Designing a minibinder against a Vibrio DUF6701 domain

Let's begin with a tyrosine. It sits on a strand near the end of the target chain, just after a pair of isoleucines, with an arginine at either end of that short stretch. Our target is a DUF6701 domain-containing protein from the Vibrio harveyi group, and this sequence may be just one domain of it. Every structure and outcome here is computed from modeled complexes, and none is measured.

Here is the target: DEVNFFDDSEVLTKQPDIRFGRLNFQDVGGNQGMVIKVPLDVEIWQNGRFTTNFDDSSTTANGEYYFSTPIWSHAPANNALLSGLGTMSIGRITDIVASQIDSAREQIQFHLDLDGSGNRIPWLKYDWDNTTSEEENPPVTVTFGIHRGNDRIIYRGEPNMLGLN

And here is the starting binder, 86 residues long: SLSELEGEDENGDTQTVIIDSNLGPDDEIVEIEIYLEEDNELDVFIEVRSGDEYINYYGTIPVTIDSVDVLSPEEVQAIVEEVLNQ

Folding the sequences together gives this model.
């Protein structure tokens, strides 16, 4: 390139650092009628896997923009709600919560709406169902109806807990 | 599919169970929680790892027992089958 003959310009051009990111929920549960925190992580693709993007302190998400599908429910339709607005702190929002209009046992799958109708961050969608070429809104399963009885037993094959008790 | 799990109750007493489920070959039960509630009902939570993802099942089972400590491995197997087939 004749422009680079004087070595005057091209050393300062950096390619954009294109990173693939996604939002990811942890499934949660709690007692019926409780407000249950629903942690939301932002992850980044690095070294062949997704890991938490601990450097994100600017991405926001509003839980009020969601879709829900009951897995099972003892309540009328649309009893469980997602809400809360937060900004990532070291790659996690803890301000999003699930709640109920009426206290009841139910398990609901929410999808946080990342499209223009909702949070407007569609680049953080991912192919969560592995059945299509299209990326989907991030899902979370929330269970209302964990009771703290006097008597319980927990069987584990792996040392991994999702905050149930 | 066979999953081996170690159970621990609220008193720290332990029991090992082996659960034979109709889950797929890449699916593994990683956690089973069973709570006995005052209305003679078990609340049962089961977490399954499917590849890199986790799937949670929940079910309730009416019972007449006074403690989860009396559940045999065979009864745990039956409980898991009931919840996974809902």
């Amino acid at each position: 390139d004749e422009v680079n003959f004087f070595d005057d310009s091209e050393v300062l051009t950096k390619q954009p650092d294109i990173r693939f990111g996604r939002l990811n929920f942890q499934d949660v549960g709690g007692n019926q009628g409780m407000v249950i925190k629903v942690p939301l992580d932002v992850e980044i693709w690095q070294n062949g896997r997704f890991t938490t993007n601990f450097d994100d302190s600017s991405t926001t998400a509003n839980g009020e923009y969601y879709f829900s599908t009951p897995i099972w429910s003892h309540a009328p339709a649309n009893n469980a709600l997602l809400s809360g607005l937060g900004t990532m702190s070291i790659g996690r929002i803890t301000d999003i919560v699930a709640s109920q209009i009426d206290s009841a046992r139910e398990q609901i799958q929410f999808h946080l709406d990342l499209d223009g109708s909702g949070n407007r961050i569609p680049w953080l969608k991912y192919d969560w169902d592995n059945t299509t070429s299209e990326e989907e809104n991030p899902p979370v399963t929330v269970t209302f109806g964990i009771h703290r009885g006097n008597d319980r037993i927990i069987y584990r094959g792996e040392p991994n807990m999702l905050g149930l008790n | 599919s066979l999953s081996e799990l170690e159970g621990e109750d609220e008193n720290g007493d332990t029991q090992t169970v082996i659960i034979d489920s109709n889950l797929g070959p890449d699916d593994e039960i990683v956690e089973i929680e069973i709570y006995l509630e005052e209305d003679n009902e078990l609340d049962v939570f089961i977490e399954v790892r499917s590849g890199d993802e986790y799937i949670n099942y929940y079910g309730t089972i009416p019972v007449t027992i006074d403690s989860v400590d009396v559940l045999s491995p065979e009864e745990v197997q039956a409980i898991v089958e009931e919840v996974l087939n809902q």

That tyrosine is the target's Y155. The binder's third strand pairs, backbone to backbone, with the target from D151 to G157, and its first strand also bonds to this stretch. Each step makes replacements in the parent sequence, meaning the best design so far, and is judged against it.

1. We try V17Y, and the predicted verdict is a loss. V17, on the binder's second strand, rests against the target's Y155. With tyrosine there, the model cannot place the binder reliably. A likely reading is that the space beside Y155 suits a compact side chain and has no room for another ring. Valine stays.

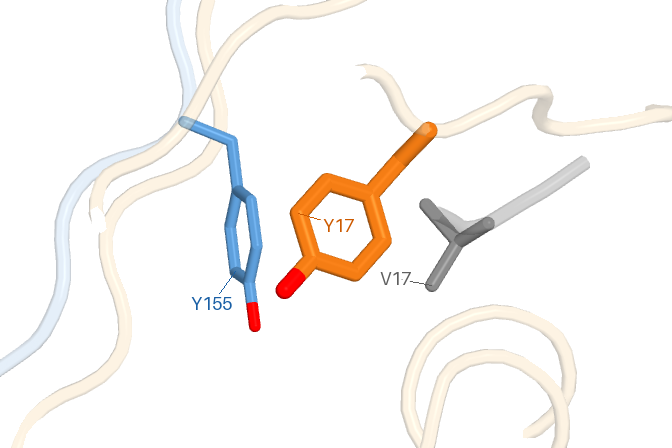
V17Y beside the target's Y155, with the old side chain in gray, the new one in orange and the target's residues in blue. The close-ups each come from a single predicted structure, whose polar contacts are dashed; the text counts only contacts that most of the models share.

2. After L5A, the model says, binding moves downward. L5, on the first strand, lies across the target's Y155, R156 and G157, and the alanine variant has no dependable bound arrangement. A methyl group probably cannot cover the surface that leucine does, so we keep L5.

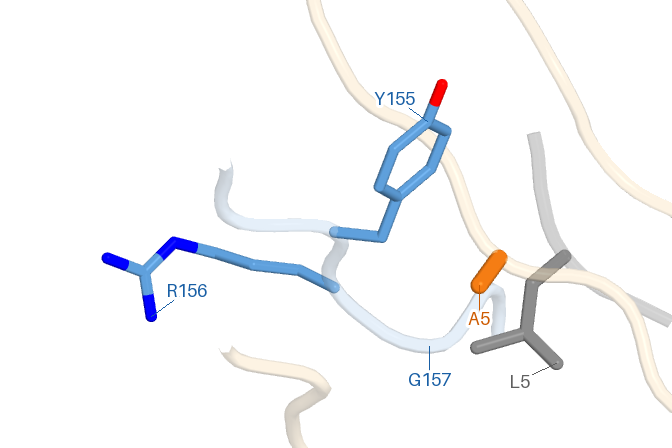
L5A with the target's Y155, R156 and G157.

3. The E31I variant brings no real gain or loss in predicted binding. On the third strand, E31 leans on the target's I154 and forms a salt bridge with R156. Isoleucine only grazes I154, Y155 and R156, and the binder's D9 also loses its hydrogen bond to the target's R152. That salt bridge seems dispensable, but the parent sequence stands.

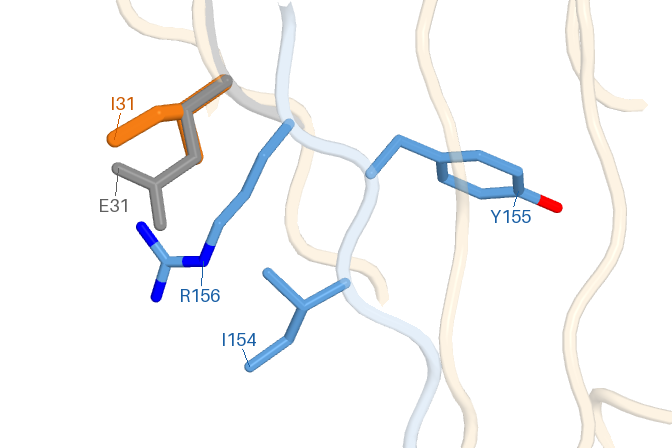
E31I with the target's I154, Y155 and R156, the old binder overlaid on the new pose.

4. Together, E10Q and Y58F make predicted binding much stronger. E10, in a binder loop, holds its negative charge close to the target's negative D151. Neutral glutamine hydrogen-bonds to D151 instead and keeps the backbone pairing with R152. On the fifth strand, Y58 touches the target's W72 and T143, whereas phenylalanine lies against V28 and T143 and pairs its backbone with the target's D27. Elsewhere, the binder's own D27 gains a salt bridge to the target's R92, while binder residues E53 and Y57 meet the target's K37 and P39, respectively. Relief of repulsion and a better seated ring are both plausible causes, and we cannot separate them. Both replacements enter the parent sequence.

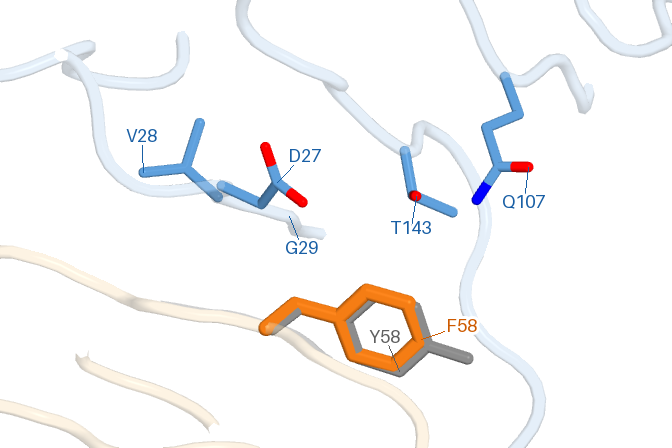
Y58F with the target's D27, V28, G29, Q107 and T143, the old binder overlaid on the new pose.

5. The pair E53R and F58W is expected to weaken binding sharply. E53, also on the fifth strand, forms a salt bridge with the target's K37 and a hydrogen bond with T94, while F58 sits on V28 and T143. The variant yields no trustworthy complex. Arginine would bring a positive charge up to a lysine, and tryptophan may be too large for the phenylalanine's place. Either could be responsible, and neither is kept.

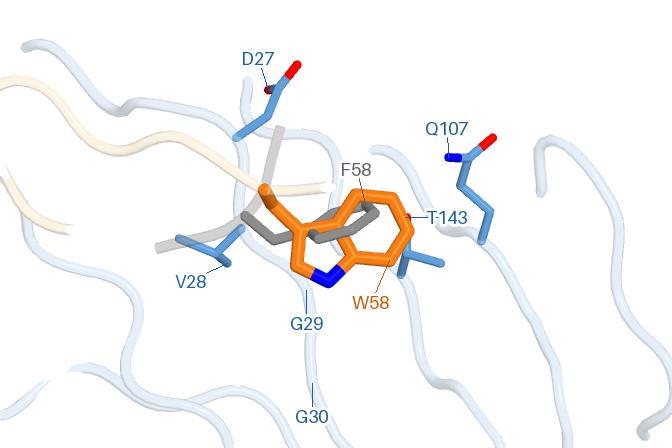
F58W with the target's D27, V28, G29, G30, Q107 and T143.

6. Next comes E37M, and the computed verdict is a large loss. E37, on the third strand, hydrogen-bonds to the target's H147. Methionine still touches that histidine but gives up the bond. This suggests that the carboxylate offers something mere contact cannot, so glutamate remains.

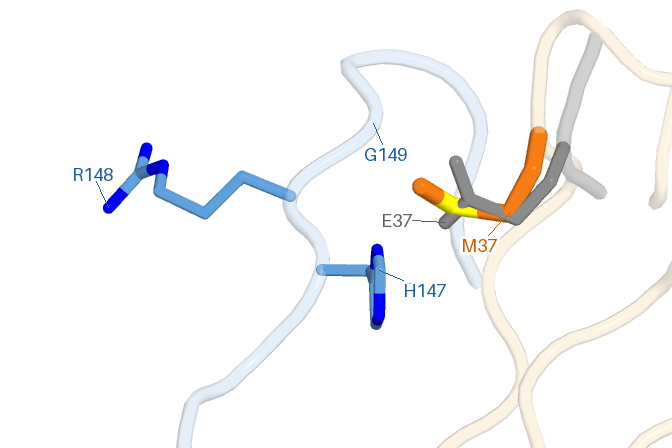
E37M with the target's H147, R148 and G149.

7. With V70G, modeled binding moves upward. Position 70 lies in a binder loop, and neither valine nor glycine makes lasting contact with the target. The binder's E8 and Q10 actually lose backbone hydrogen bonds with the target's R152, so the contacts do not explain the gain. Glycine may let the loop relax, though that is a guess. G70 joins the parent sequence.

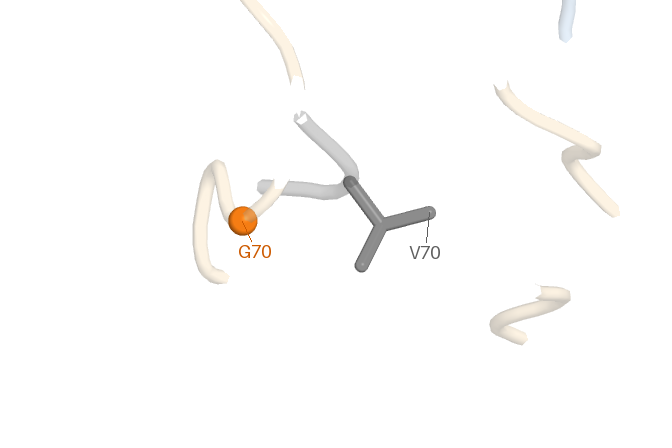
V70G, with the old binder overlaid on the new pose and no target residue near enough to be drawn.

8. The variant with L36Q and F58V is one to drop, as it is predicted to bind far worse. L36, on the third strand, pairs its backbone with the target's D151 and rests against it. F58 by now covers the target's V28, T143 and I146. After the replacements, the binder's position is uncertain. Valine may leave that patch underfilled, or polar glutamine may unsettle the strand, and this step cannot tell us which.

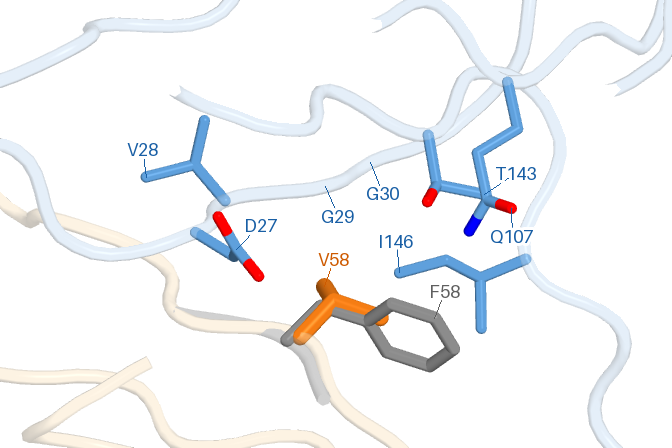
F58V with the target's D27, V28, G29, G30, Q107, T143 and I146, the variant overlaid on the earlier design's pose.

9. Combining Y57I with L71F makes computed binding much weaker. Y57 spans the target's Q26 and P39, but isoleucine reaches only Q26. L71, in a binder loop, just brushes the target's I153 and Y155, and phenylalanine settles against I153. New hydrogen bonds form from the binder's Y35 and E37, while its D9, L36 and E53 lose packing contacts. Rings often stack well on proline, so losing P39 may matter, but the two effects are entangled. We keep neither replacement.

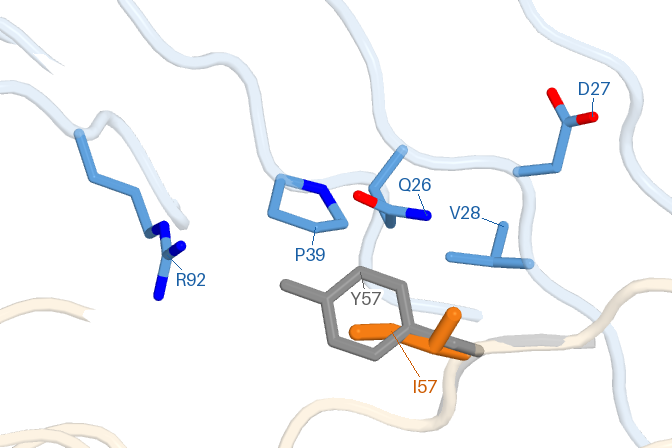
Y57I with the target's Q26, D27, V28, P39 and R92.

10. I32W is expected to weaken binding greatly. I32 sits in the paired third strand, with its backbone bonded to the target's Y155 and its side chain against that same residue. With tryptophan, no convincing complex emerges. As at position 17, a large ring probably crowds the tyrosine, and here it may also disrupt the strand pairing. Isoleucine stays.

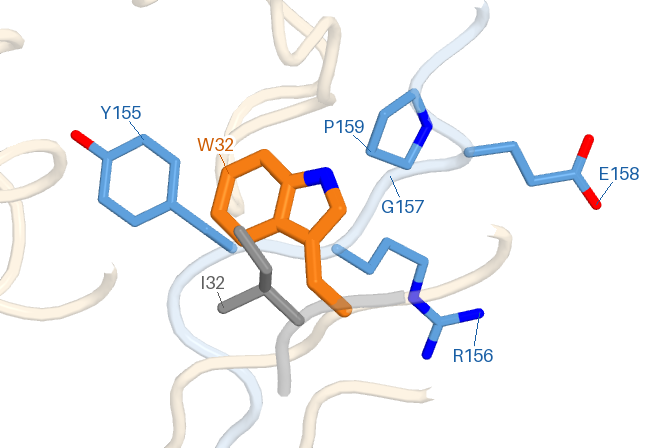
I32W with the target's Y155, R156, G157, E158 and P159.

11. Now take L71Y, where the predicted verdict is a loss. In place of leucine's light touch, tyrosine presses on the target's I153 and adds a backbone hydrogen bond with Y155, while the binder's D9 loses contact with I153. The contacts alone don't account for the decline. Both variants with a ring at 71 fare worse, which hints that bulk is unwelcome, though only this one isolates the position. We retain leucine.

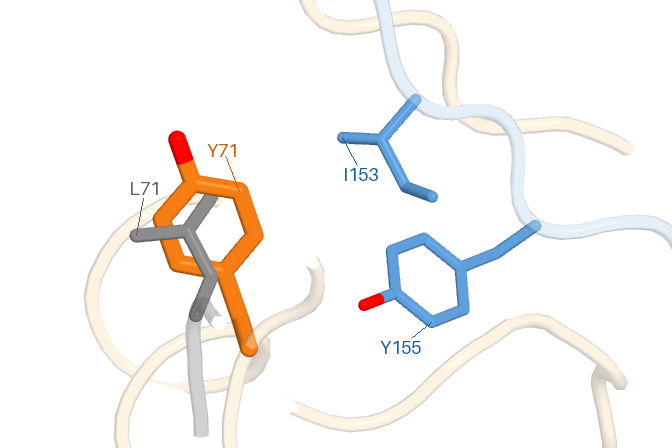
L71Y with the target's I153 and Y155.

12. Following E6Q, modeled binding moves neither up nor down to any real degree. Position 6, on the first strand, bonds to the target's R156 through the backbone, which glutamine does just as well. The binder's D9 again slips off the target's I153, here without evident cost. The charge at position 6 appears to matter little, and the parent sequence is unchanged.

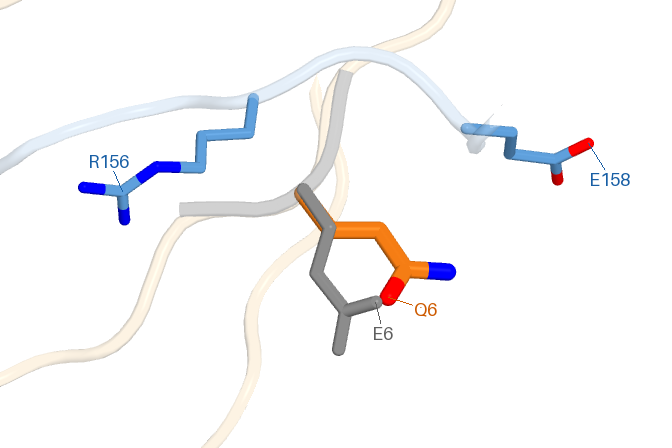
E6Q with the target's R156 and E158.

13. The E37H variant is predicted to bind far worse, and we discard it. In the current parent sequence, E37 is only marginally in touch with the target's H147, yet histidine leaves the model unsure where the binder sits. Both replacements here remove a negative charge near the target's H147 and R148. That charge may be what counts, although so faint a contact does not establish it.

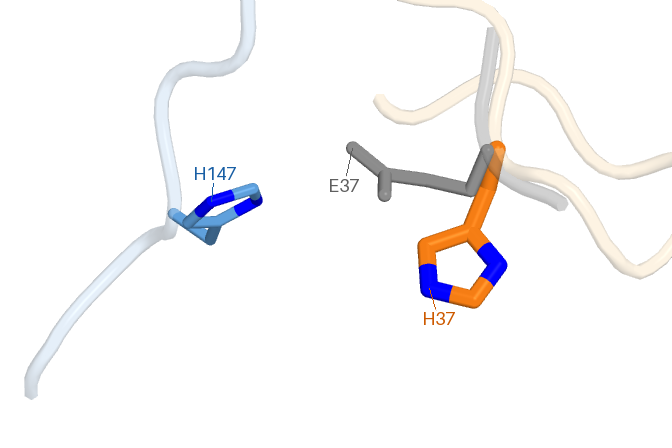
E37H with the target's H147, the variant overlaid on the earlier design's pose.

14. F45L makes predicted binding stronger. On the fourth strand, F45 lies against the target's I146, and leucine does the same. The contacts show no difference that explains this, but a smaller, more flexible hydrophobic side chain may fit the isoleucine more comfortably. L45 is carried forward.

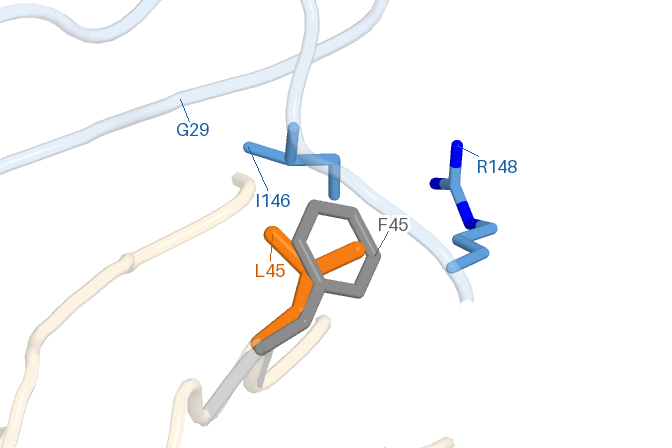
F45L with the target's G29, I146 and R148.

15. L5I is expected to weaken binding. Isoleucine touches the same target residues as leucine, Y155, R156 and G157, although the binder's E31 comes away from the target's I154. Since alanine also fares worse, this position seems to need leucine's shape as well as its size. L5 stays.

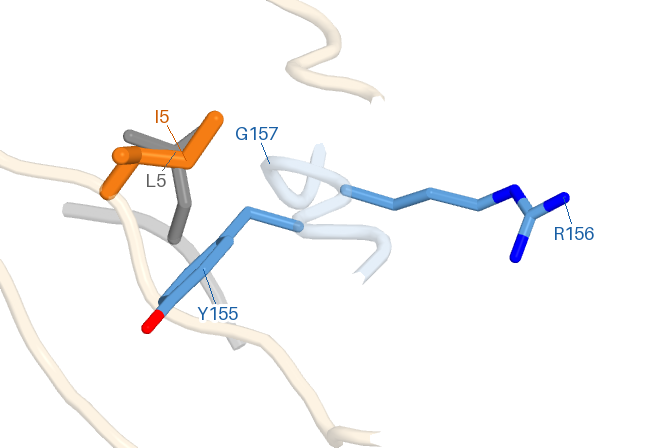
L5I with the target's Y155, R156 and G157.

The best design overall carries E10Q, F45L, Y58F and V70G. It is predicted to bind far better than the starting design, and the model is confident in its interface.

Here is its sequence: SLSELEGEDQNGDTQTVIIDSNLGPDDEIVEIEIYLEEDNELDVLIEVRSGDEYINYFGTIPVTIDSVDGLSPEEVQAIVEEVLNQ

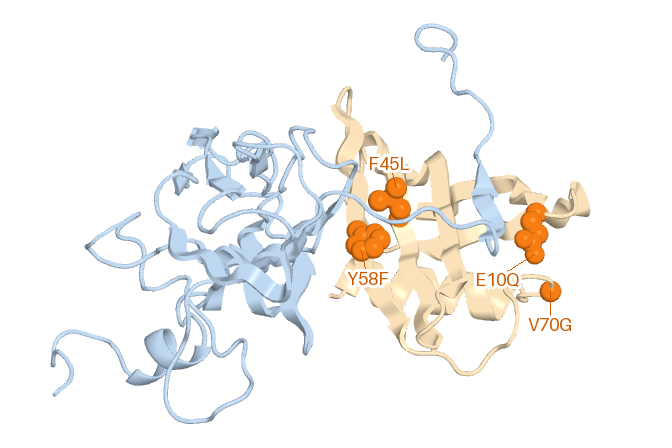
The whole final complex, with the target in pale blue, the binder in pale orange and the side chains that differ from the start as orange spheres.

So what does this target want? The predictions favor a binder that pairs strands with it in two places: binder positions 30 to 36 along the target's D151 to G157, and positions 56 and 58 along its G29 and D27. Around the target's Y155, they favor aliphatic side chains, with leucine at binder position 5, valine at 17 and isoleucine at 32. They also favor leucine at 45 against the target's I146, glutamate at 37 near its H147, and glycine in the loop at 70.

Other preferences are less certain because they come from paired replacements. These are neutral glutamine at binder position 10, leucine at 36, glutamate at 53 facing the target's K37, tyrosine at 57 on its P39, and phenylalanine at 58 over its V28, T143 and I146. The charges at binder positions 6 and 31 look negotiable. Above all, the predictions argue against large rings at 17, 32 and 71, against shrinking or reshaping L5, and against giving up the acid at 37.